User: What is the target? Here are its sequence and that of the starting nanobody.

Target: MVIAMCLSTVSSYAANNQSEAQKVEYRYEYDEQGRLAFKEMLSWDEATQQWQKSSRLTYKYFKNGYNEEVSQWNADKQTYDIPSQVTLYRSQAPNLTTVKTYKMNEAHDNMYLTSRTVVMEPLDAYLLALK

Starting nanobody: DVQLVESGGGLVQPGGSLRLSCAASGFTSSNVLLSWFRQAPGKEREFIGAINHNGDIEYYAVSEKGRFTISRDNSKNTLYLQMNSLRPEDTAVYYCAAIEGTYTTRHPEFYHYWGQGTLVTVSS

Structure prediction before any mutation:
């Protein structure tokens, strides 16, 4: 856990600057294979002098790629909402990756595609990197 | 290790009924979405429906106006699909699938865990 300690001695000054400069911290958790599993973003709340949860990236790994899920903190429920966005990274060939971004629909019962990108690396550069 | 094992498939006459089961094990979280898909020969996998850990159900058009009913027994960690008024076009391999998470999607690319499938043949 990384905590930037903020002393309360600047609370009146910081209140005027709160909307102009947002302090952000990240917390990371890894799976048993050492891969990133969660990246949580926290923002500093000057009124309470505490770090508040803001959003979280969650990573789900497949043999040929991974999913990156974006969730927002719901302060009223004190939990993360269901993902608002999921990006699917899939290897189609050693030098070819498709990247699809989906957003959650308003009914929260399905996701719709918003972006599709194909990333191709030169094959000779890729083969040299494997050696 | 996560395992999903379907059972209950077989040959059934048109108009008949069949109940499929999917035994789920090996999950480390109770927040698991369980779903049924089917795949007829030469076709893409088709979403049937899903049920989350709270029992909320989503059905897709393949359910044919309530012919199919999904249920879940959390004490046995088992997913069920009750199929009634079966038709030859319901012939397919039926798959159980899972997402560790709290959201629902109809796209098979999101599902990390899949069973081996159970064949349902509807023929006179």
């Amino acid at each position: 856990m990384v905590i930037a300690m903020c002393l309360s001695t600047v609370s009146s000054y910081a209140a005027n600057n709160q909307s102009e400069a947002q302090k952000v911290e990240y917390r990371y958790e890894y799976d048993e294979q050492g891969r990133l599993a969660f990246k949580e973003m926290l923002s500093w709340d000057e009124a309470t002098q505490q770090w508040q949860k803001s959003s979280r990236l969650t990573y789900k790994y497949f043999k040929n790629g991974y999913n990156e899920e974006v969730s927002q903190w719901n302060a009223d429920k004190q939990t993360y909402d269901i993902p608002s966005q999921v990006t699917l990274y899939r290897s189609q060939a050693p030098n070819l990756t498709t990247v699809k971004t989906y957003k959650m629909n308003e009914a929260h019962d399905n996701m719709y595609l918003t972006s599709r990108t194909v990333v191709m690396e030169p094959l000779d550069a890729y083969l040299l990197a494997l050696k | 290790d996560v395992q999903l094992v379907e059972s209950g498939g077989g040959l059934v006459q048109p108009g008949g009924s069949l109940r499929l089961s999917c035994a789920a094990s090996g999950f480390t979280s109770s927040n698991v979405l369980l779903s049924w898909f089917r795949q007829a020969p030469g076709k893409e996998r088709e979403f049937i429906g899903a049920i989350n850990h709270n029992g909320d159900i989503e059905y897709y058009a393949v359910s044919e106006k309530g012919r199919f009913t999904i249920s879940r027994d959390n004490s046995k960690n088992t997913l069920y699909l009750q199929m009634n008024s079966l038709r030859p076009e319901d012939t397919a391999v039926y798959y159980c699938a899972a997402i560790e998470g709290t959201y629902t999607t109809r796209h098979p690319e999101f599902y990390h865990y899949w069973g081996q499938g159970t064949l349902v043949t509807v023929s006179s």

Advisor: It is a YD repeat-containing protein from Prevotellaceae, or possibly one domain of it. The site spans strands bearing Lys60, Glu69, Val86, Leu88, Arg90, Lys100, Tyr102 and Met111, and loops bearing Pro83, Asp109 and Asn110. The nanobody meets it mainly through CDR3. Numbering is sequential along each chain, with no antibody scheme. Every verdict on binding comes from a predicted interface, so structures and outcomes alike are computed, not measured.

User: What happens with alanine in place of Thr104, in the binder's CDR3?

Advisor: The mutant ranks about the same, so the starting design remains the incumbent, the best so far. Threonine rests against the target's Asp109, while alanine only grazes that residue and Asn110. The threonine contact apparently adds little.

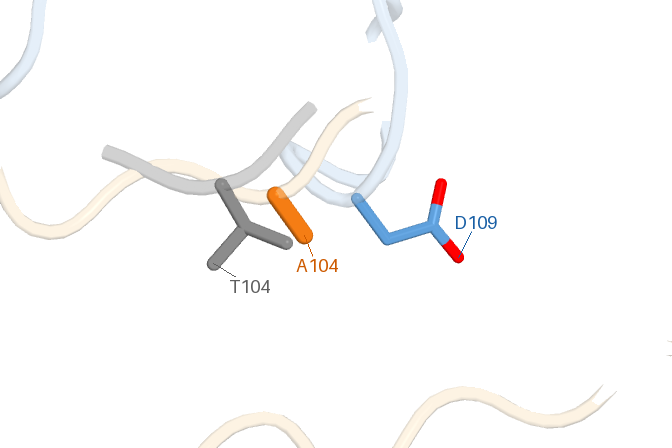
Alanine in place of Thr104 beside target Asp109, with the old side chain gray, the new one orange and the target blue. Only one of the repeated predictions is pictured each time, with dashes for its possible hydrogen bonds; the text counts only contacts that most of the models share.

User: And tyrosine in place of Phe110, further along CDR3?

Advisor: It is predicted to bind far more weakly. Phenylalanine nestles among the target's Val86, Leu88, Tyr102 and Met111, whereas the mutant cannot be placed reliably. This largely nonpolar patch may have no room or partner for an added hydroxyl.

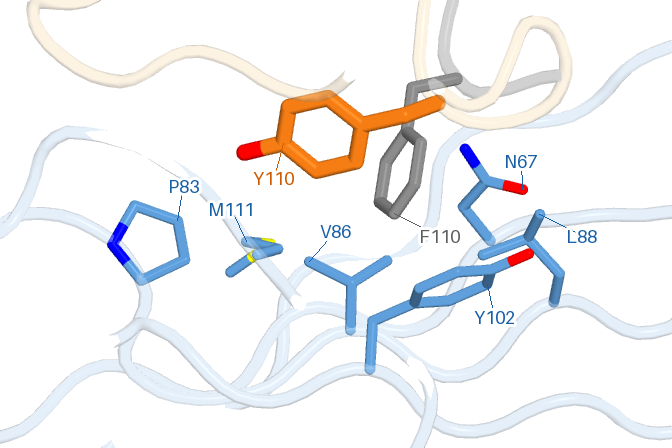
Tyrosine in place of Phe110, with target Val86, Leu88, Tyr102 and Met111.

User: What about leucine in place of Phe110?

Advisor: It comes out about level in the prediction, and the incumbent stays. Leucine reaches the same hydrophobic residues, which seems enough in this design. Elsewhere, the binder's His112 gains contact with the target's Lys60, while the binder's Glu100 loses its backbone hydrogen bond to that lysine.

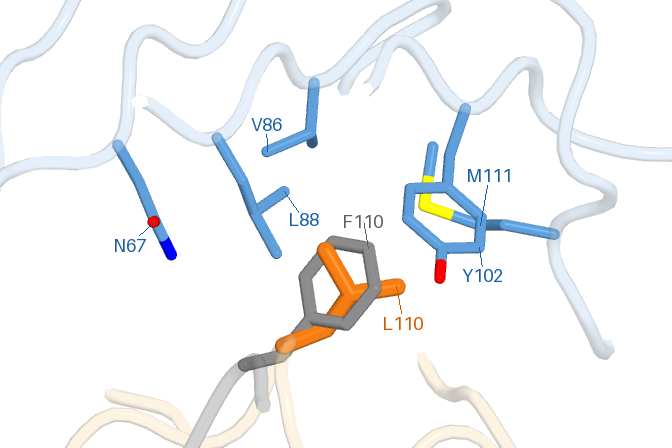
Leucine in place of Phe110, with target Val86, Leu88, Tyr102 and Met111.

User: How does alanine in place of Glu109 fare?

Advisor: It ranks far worse. This CDR3 glutamate forms a salt bridge with the target's Lys100, lies against Leu88, and hydrogen-bonds to Tyr102 and, through its backbone, Arg90. Alanine lacks both charge and reach, which may be why no dependable pose emerges.

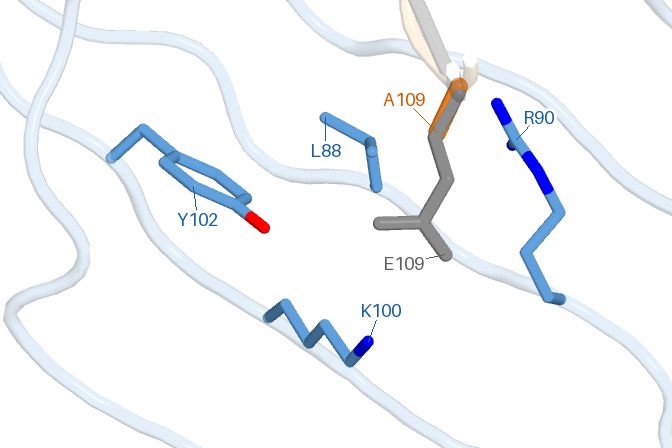
Alanine in place of Glu109, laid onto the earlier design's pose, with target Leu88, Arg90, Lys100 and Tyr102.

User: Aspartate in place of Glu100, early in CDR3?

Advisor: This mutant comes out ahead in the prediction and becomes the incumbent. Both residues make a backbone hydrogen bond to the target's Lys60, so the contacts do not explain the shorter side chain's advantage.

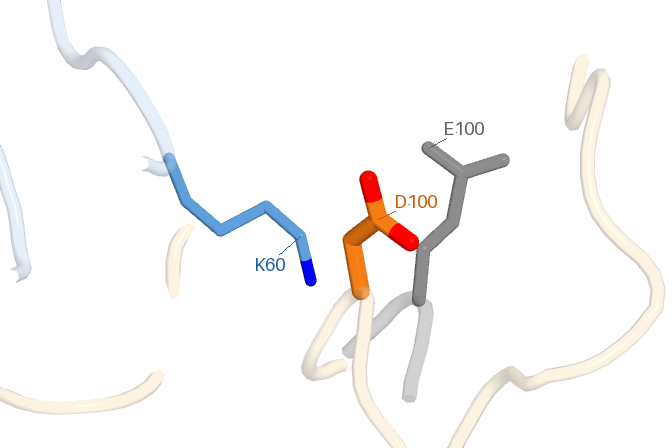
Aspartate in place of Glu100, with target Lys60.

User: What does glycine in place of Thr105 do, midway along that loop?

Advisor: The mutant is expected to be a much weaker binder. Threonine hydrogen-bonds to the target's Asn110, while glycine holds no lasting contact. The binder's Tyr103 also stops packing against the target's Glu69 and Pro83, although the binder's Arg106 gains contacts with target Asp109. Glycine may loosen the loop as well as remove a bond.

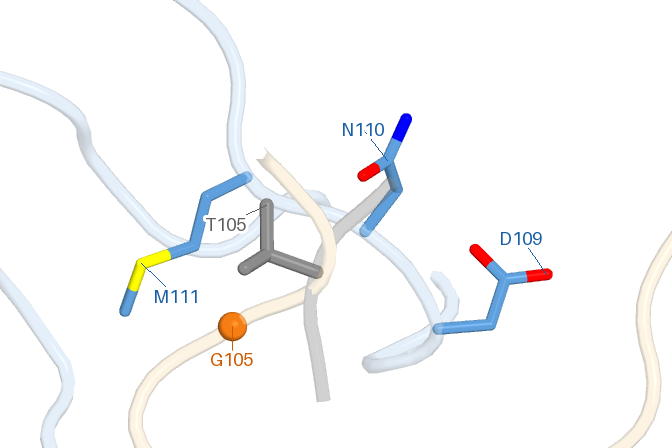
Glycine in place of Thr105, with target Asp109, Asn110 and Met111.

User: And leucine in place of Thr105?

Advisor: It falls far behind in the prediction, with no trustworthy pose. Leucine is bulkier and has no hydroxyl, so it presumably cannot replace the hydrogen bond to the target's Asn110.

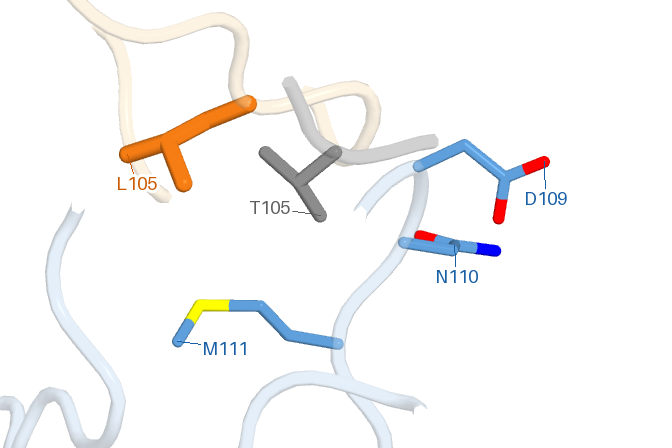
Leucine in place of Thr105, with target Asp109, Asn110 and Met111.

User: Tryptophan in place of Thr105?

Advisor: This ranks far worse too, and its placement is uncertain. With both smaller and larger replacements behind, the likely need is a compact polar group facing the target's Asn110.

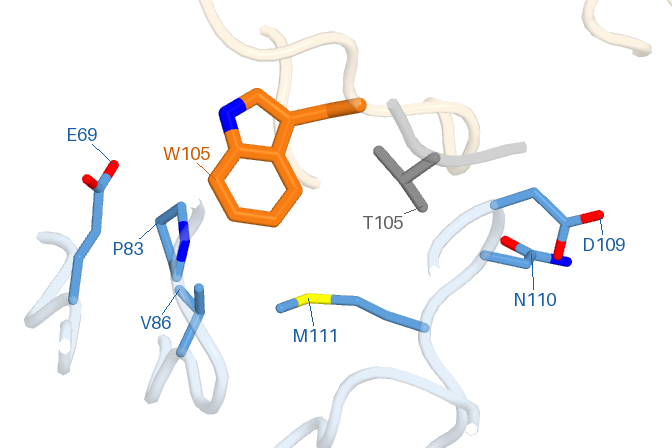
Tryptophan in place of Thr105, with target Glu69, Pro83, Val86, Asp109, Asn110 and Met111.

User: How about phenylalanine in place of Glu109?

Advisor: Predicted binding is much weaker, and the pose is unresolved. A ring could in principle cover the target's Leu88, but it cannot reproduce glutamate's salt bridge with Lys100.

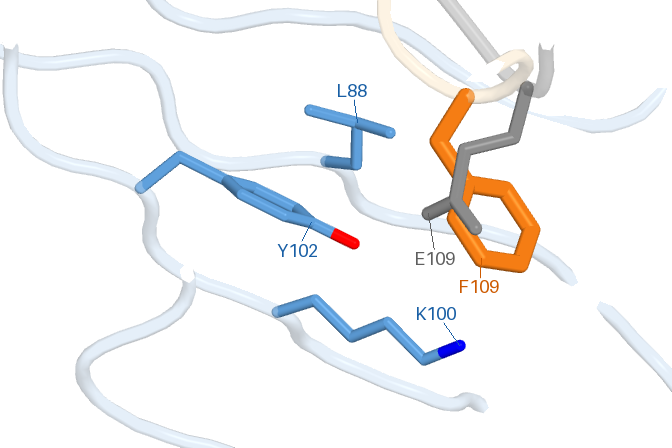
Phenylalanine in place of Glu109, with target Leu88, Lys100 and Tyr102.

User: And isoleucine in place of Glu109?

Advisor: It also ranks far worse, without a reliable pose. Nonpolar bulk, whether branched or aromatic, seems a poor substitute for a negative charge beside the target's Lys100.

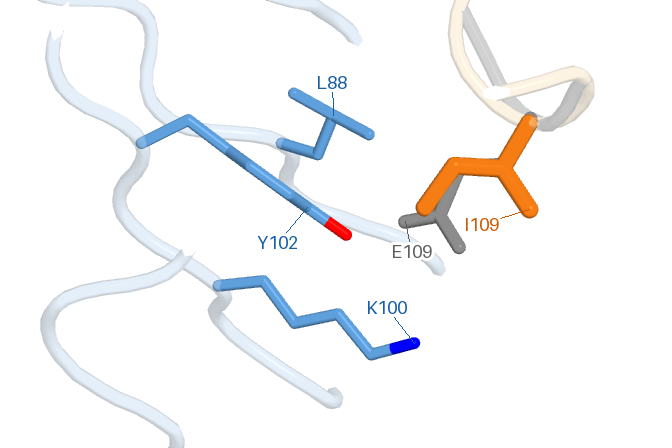
Isoleucine in place of Glu109, laid onto the earlier design's pose, with target Leu88, Lys100 and Tyr102.

User: What comes of lysine in place of Phe110?

Advisor: A far weaker binder is expected. No convincing pose forms, plausibly because the swap brings a charge to where the ring covers the target's hydrophobic patch, and burying an unpaired charge is costly.

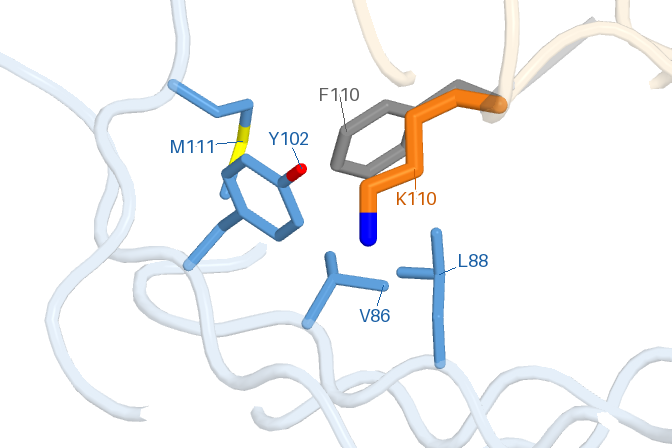
Lysine in place of Phe110, laid onto the earlier design's pose, with target Val86, Leu88, Tyr102 and Met111.

User: Leucine in place of Ile99, near the base of CDR3?

Advisor: It is predicted to bind more tightly and becomes the incumbent. Neither residue touches the target steadily, but the binder's Asp100 now packs against the target's Lys60 and forms a salt bridge with it. In CDR2, Tyr59 replaces Glu58 against the target's Asp109, ending a close approach of two negative charges. The swap probably acts indirectly, by shifting how the loops sit.

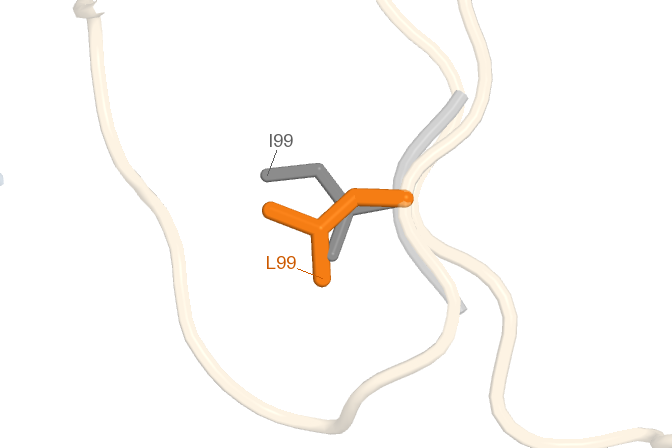
Leucine in place of Ile99, with no target residue near enough to draw.

User: What about serine in place of Glu109?

Advisor: It comes out far behind in the prediction. Serine keeps the backbone hydrogen bond to the target's Arg90 but loses Leu88, Lys100 and Tyr102, and the binder's Tyr59 leaves target Asp109. The backbone bond seems insufficient without glutamate's side chain.

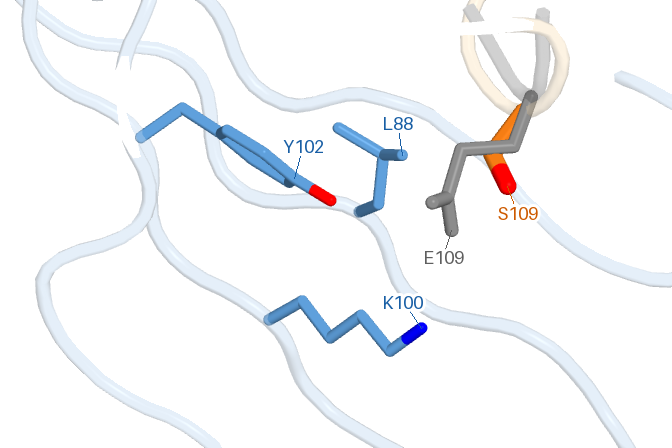
Serine in place of Glu109, with target Leu88, Lys100 and Tyr102.

User: Histidine in place of Arg106, also in CDR3?

Advisor: This ranks better and takes over as the incumbent. Like arginine, histidine lies against the target's Asn110 and makes a backbone hydrogen bond to it. It is shorter and mostly uncharged, but the unchanged contacts leave the gain unexplained.

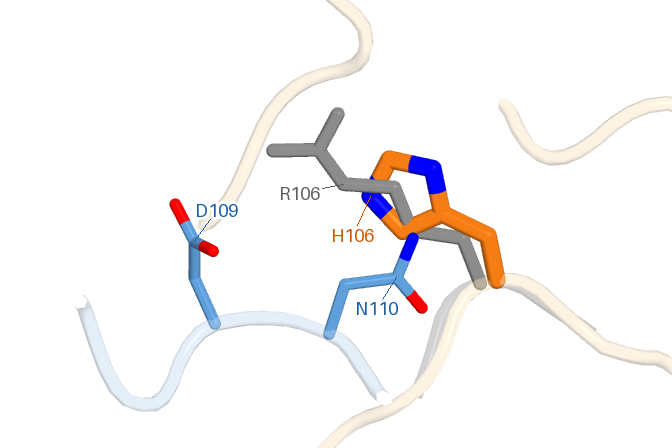
Histidine in place of Arg106, with target Asp109 and Asn110.

User: And next door, phenylalanine in place of His107?

Advisor: The ranking hardly moves, so histidine stays. Either ring leans on the target's Tyr102, but phenylalanine loses the hydrogen bond to the backbone of Met111. New contacts may compensate: binder Thr105 touches target Met111, and binder Glu109 forms a salt bridge with target Arg90.

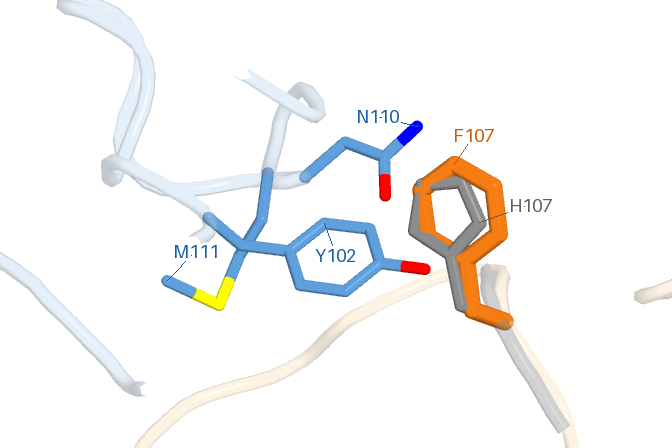
Phenylalanine in place of His107, with target Tyr102, Asn110 and Met111.

User: How does leucine in place of Phe110 fare on this incumbent?

Advisor: Here it ranks far worse. Leucine still meets the target's Val86, Leu88 and Tyr102 but misses Met111, while binder Glu109 gains a hydrogen bond to target Tyr102. In the starting design the same swap keeps Met111 and is neutral, so the intervening swaps may together leave the loop more reliant on phenylalanine's reach.

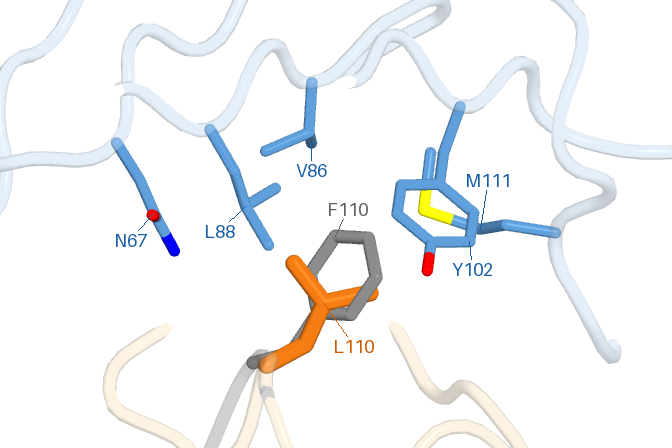
Leucine in place of Phe110, with target Asn67, Val86, Leu88, Tyr102 and Met111.

User: What about asparagine in place of Tyr103?

Advisor: That mutant is predicted to bind much more weakly. This CDR3 tyrosine hydrogen-bonds to the target's Glu69 and spreads across it, Pro83, Val86, Met104 and Met111. Asparagine, probably too small for that surface, retains only Pro83 and Met111. The binder's Asp100 also loses its packing and salt bridge with target Lys60.

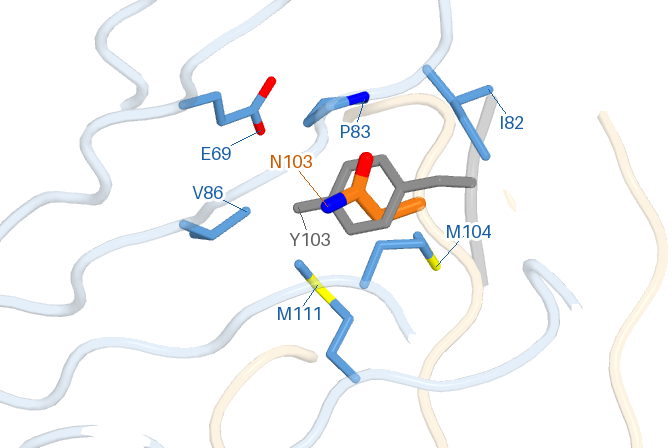
Asparagine in place of Tyr103, with target Glu69, Pro83, Val86, Met104 and Met111.

User: Which design ranks best overall?

Advisor: The one with leucine in place of Ile99, aspartate in place of Glu100 and histidine in place of Arg106. It ranks far better than the start, and its interface is predicted with confidence.

Final nanobody: DVQLVESGGGLVQPGGSLRLSCAASGFTSSNVLLSWFRQAPGKEREFIGAINHNGDIEYYAVSEKGRFTISRDNSKNTLYLQMNSLRPEDTAVYYCAALDGTYTTHHPEFYHYWGQGTLVTVSS

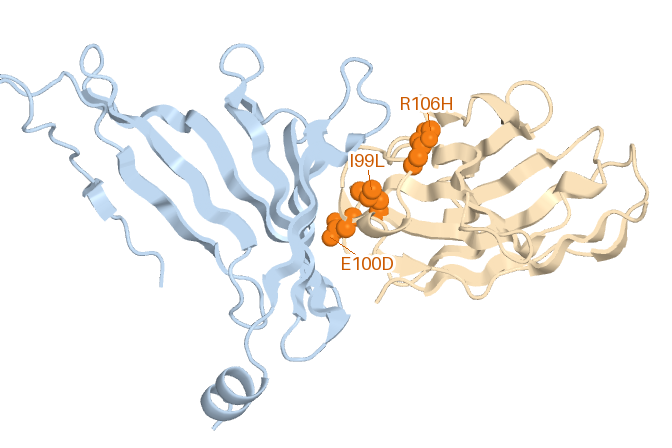
The whole final complex, with the target pale blue, the binder pale orange and the side chains that differ from the start as orange spheres.

User: So what does this target want from a binder?

Advisor: The predictions favor a CDR3 that combines aromatic packing with specific polar partners. The binder's Tyr103 and Phe110 cover the hydrophobic surface around target Val86 and Met111. Its Glu109 offers a negative charge to target Lys100, and its small, polar Thr105 hydrogen-bonds to target Asn110.

Around that core, they favor leucine at binder position 99, aspartate at 100 facing target Lys60, and histidine at 106. Alanine at 104 and phenylalanine at 107 appear tolerated.

They weigh against removing the binder's acid at 109, shrinking Tyr103 to asparagine, putting glycine or bulky residues at 105, and bringing a hydroxyl or positive charge to 110. Even leucine at 110 depends on the rest of the loop, so phenylalanine is the safer choice.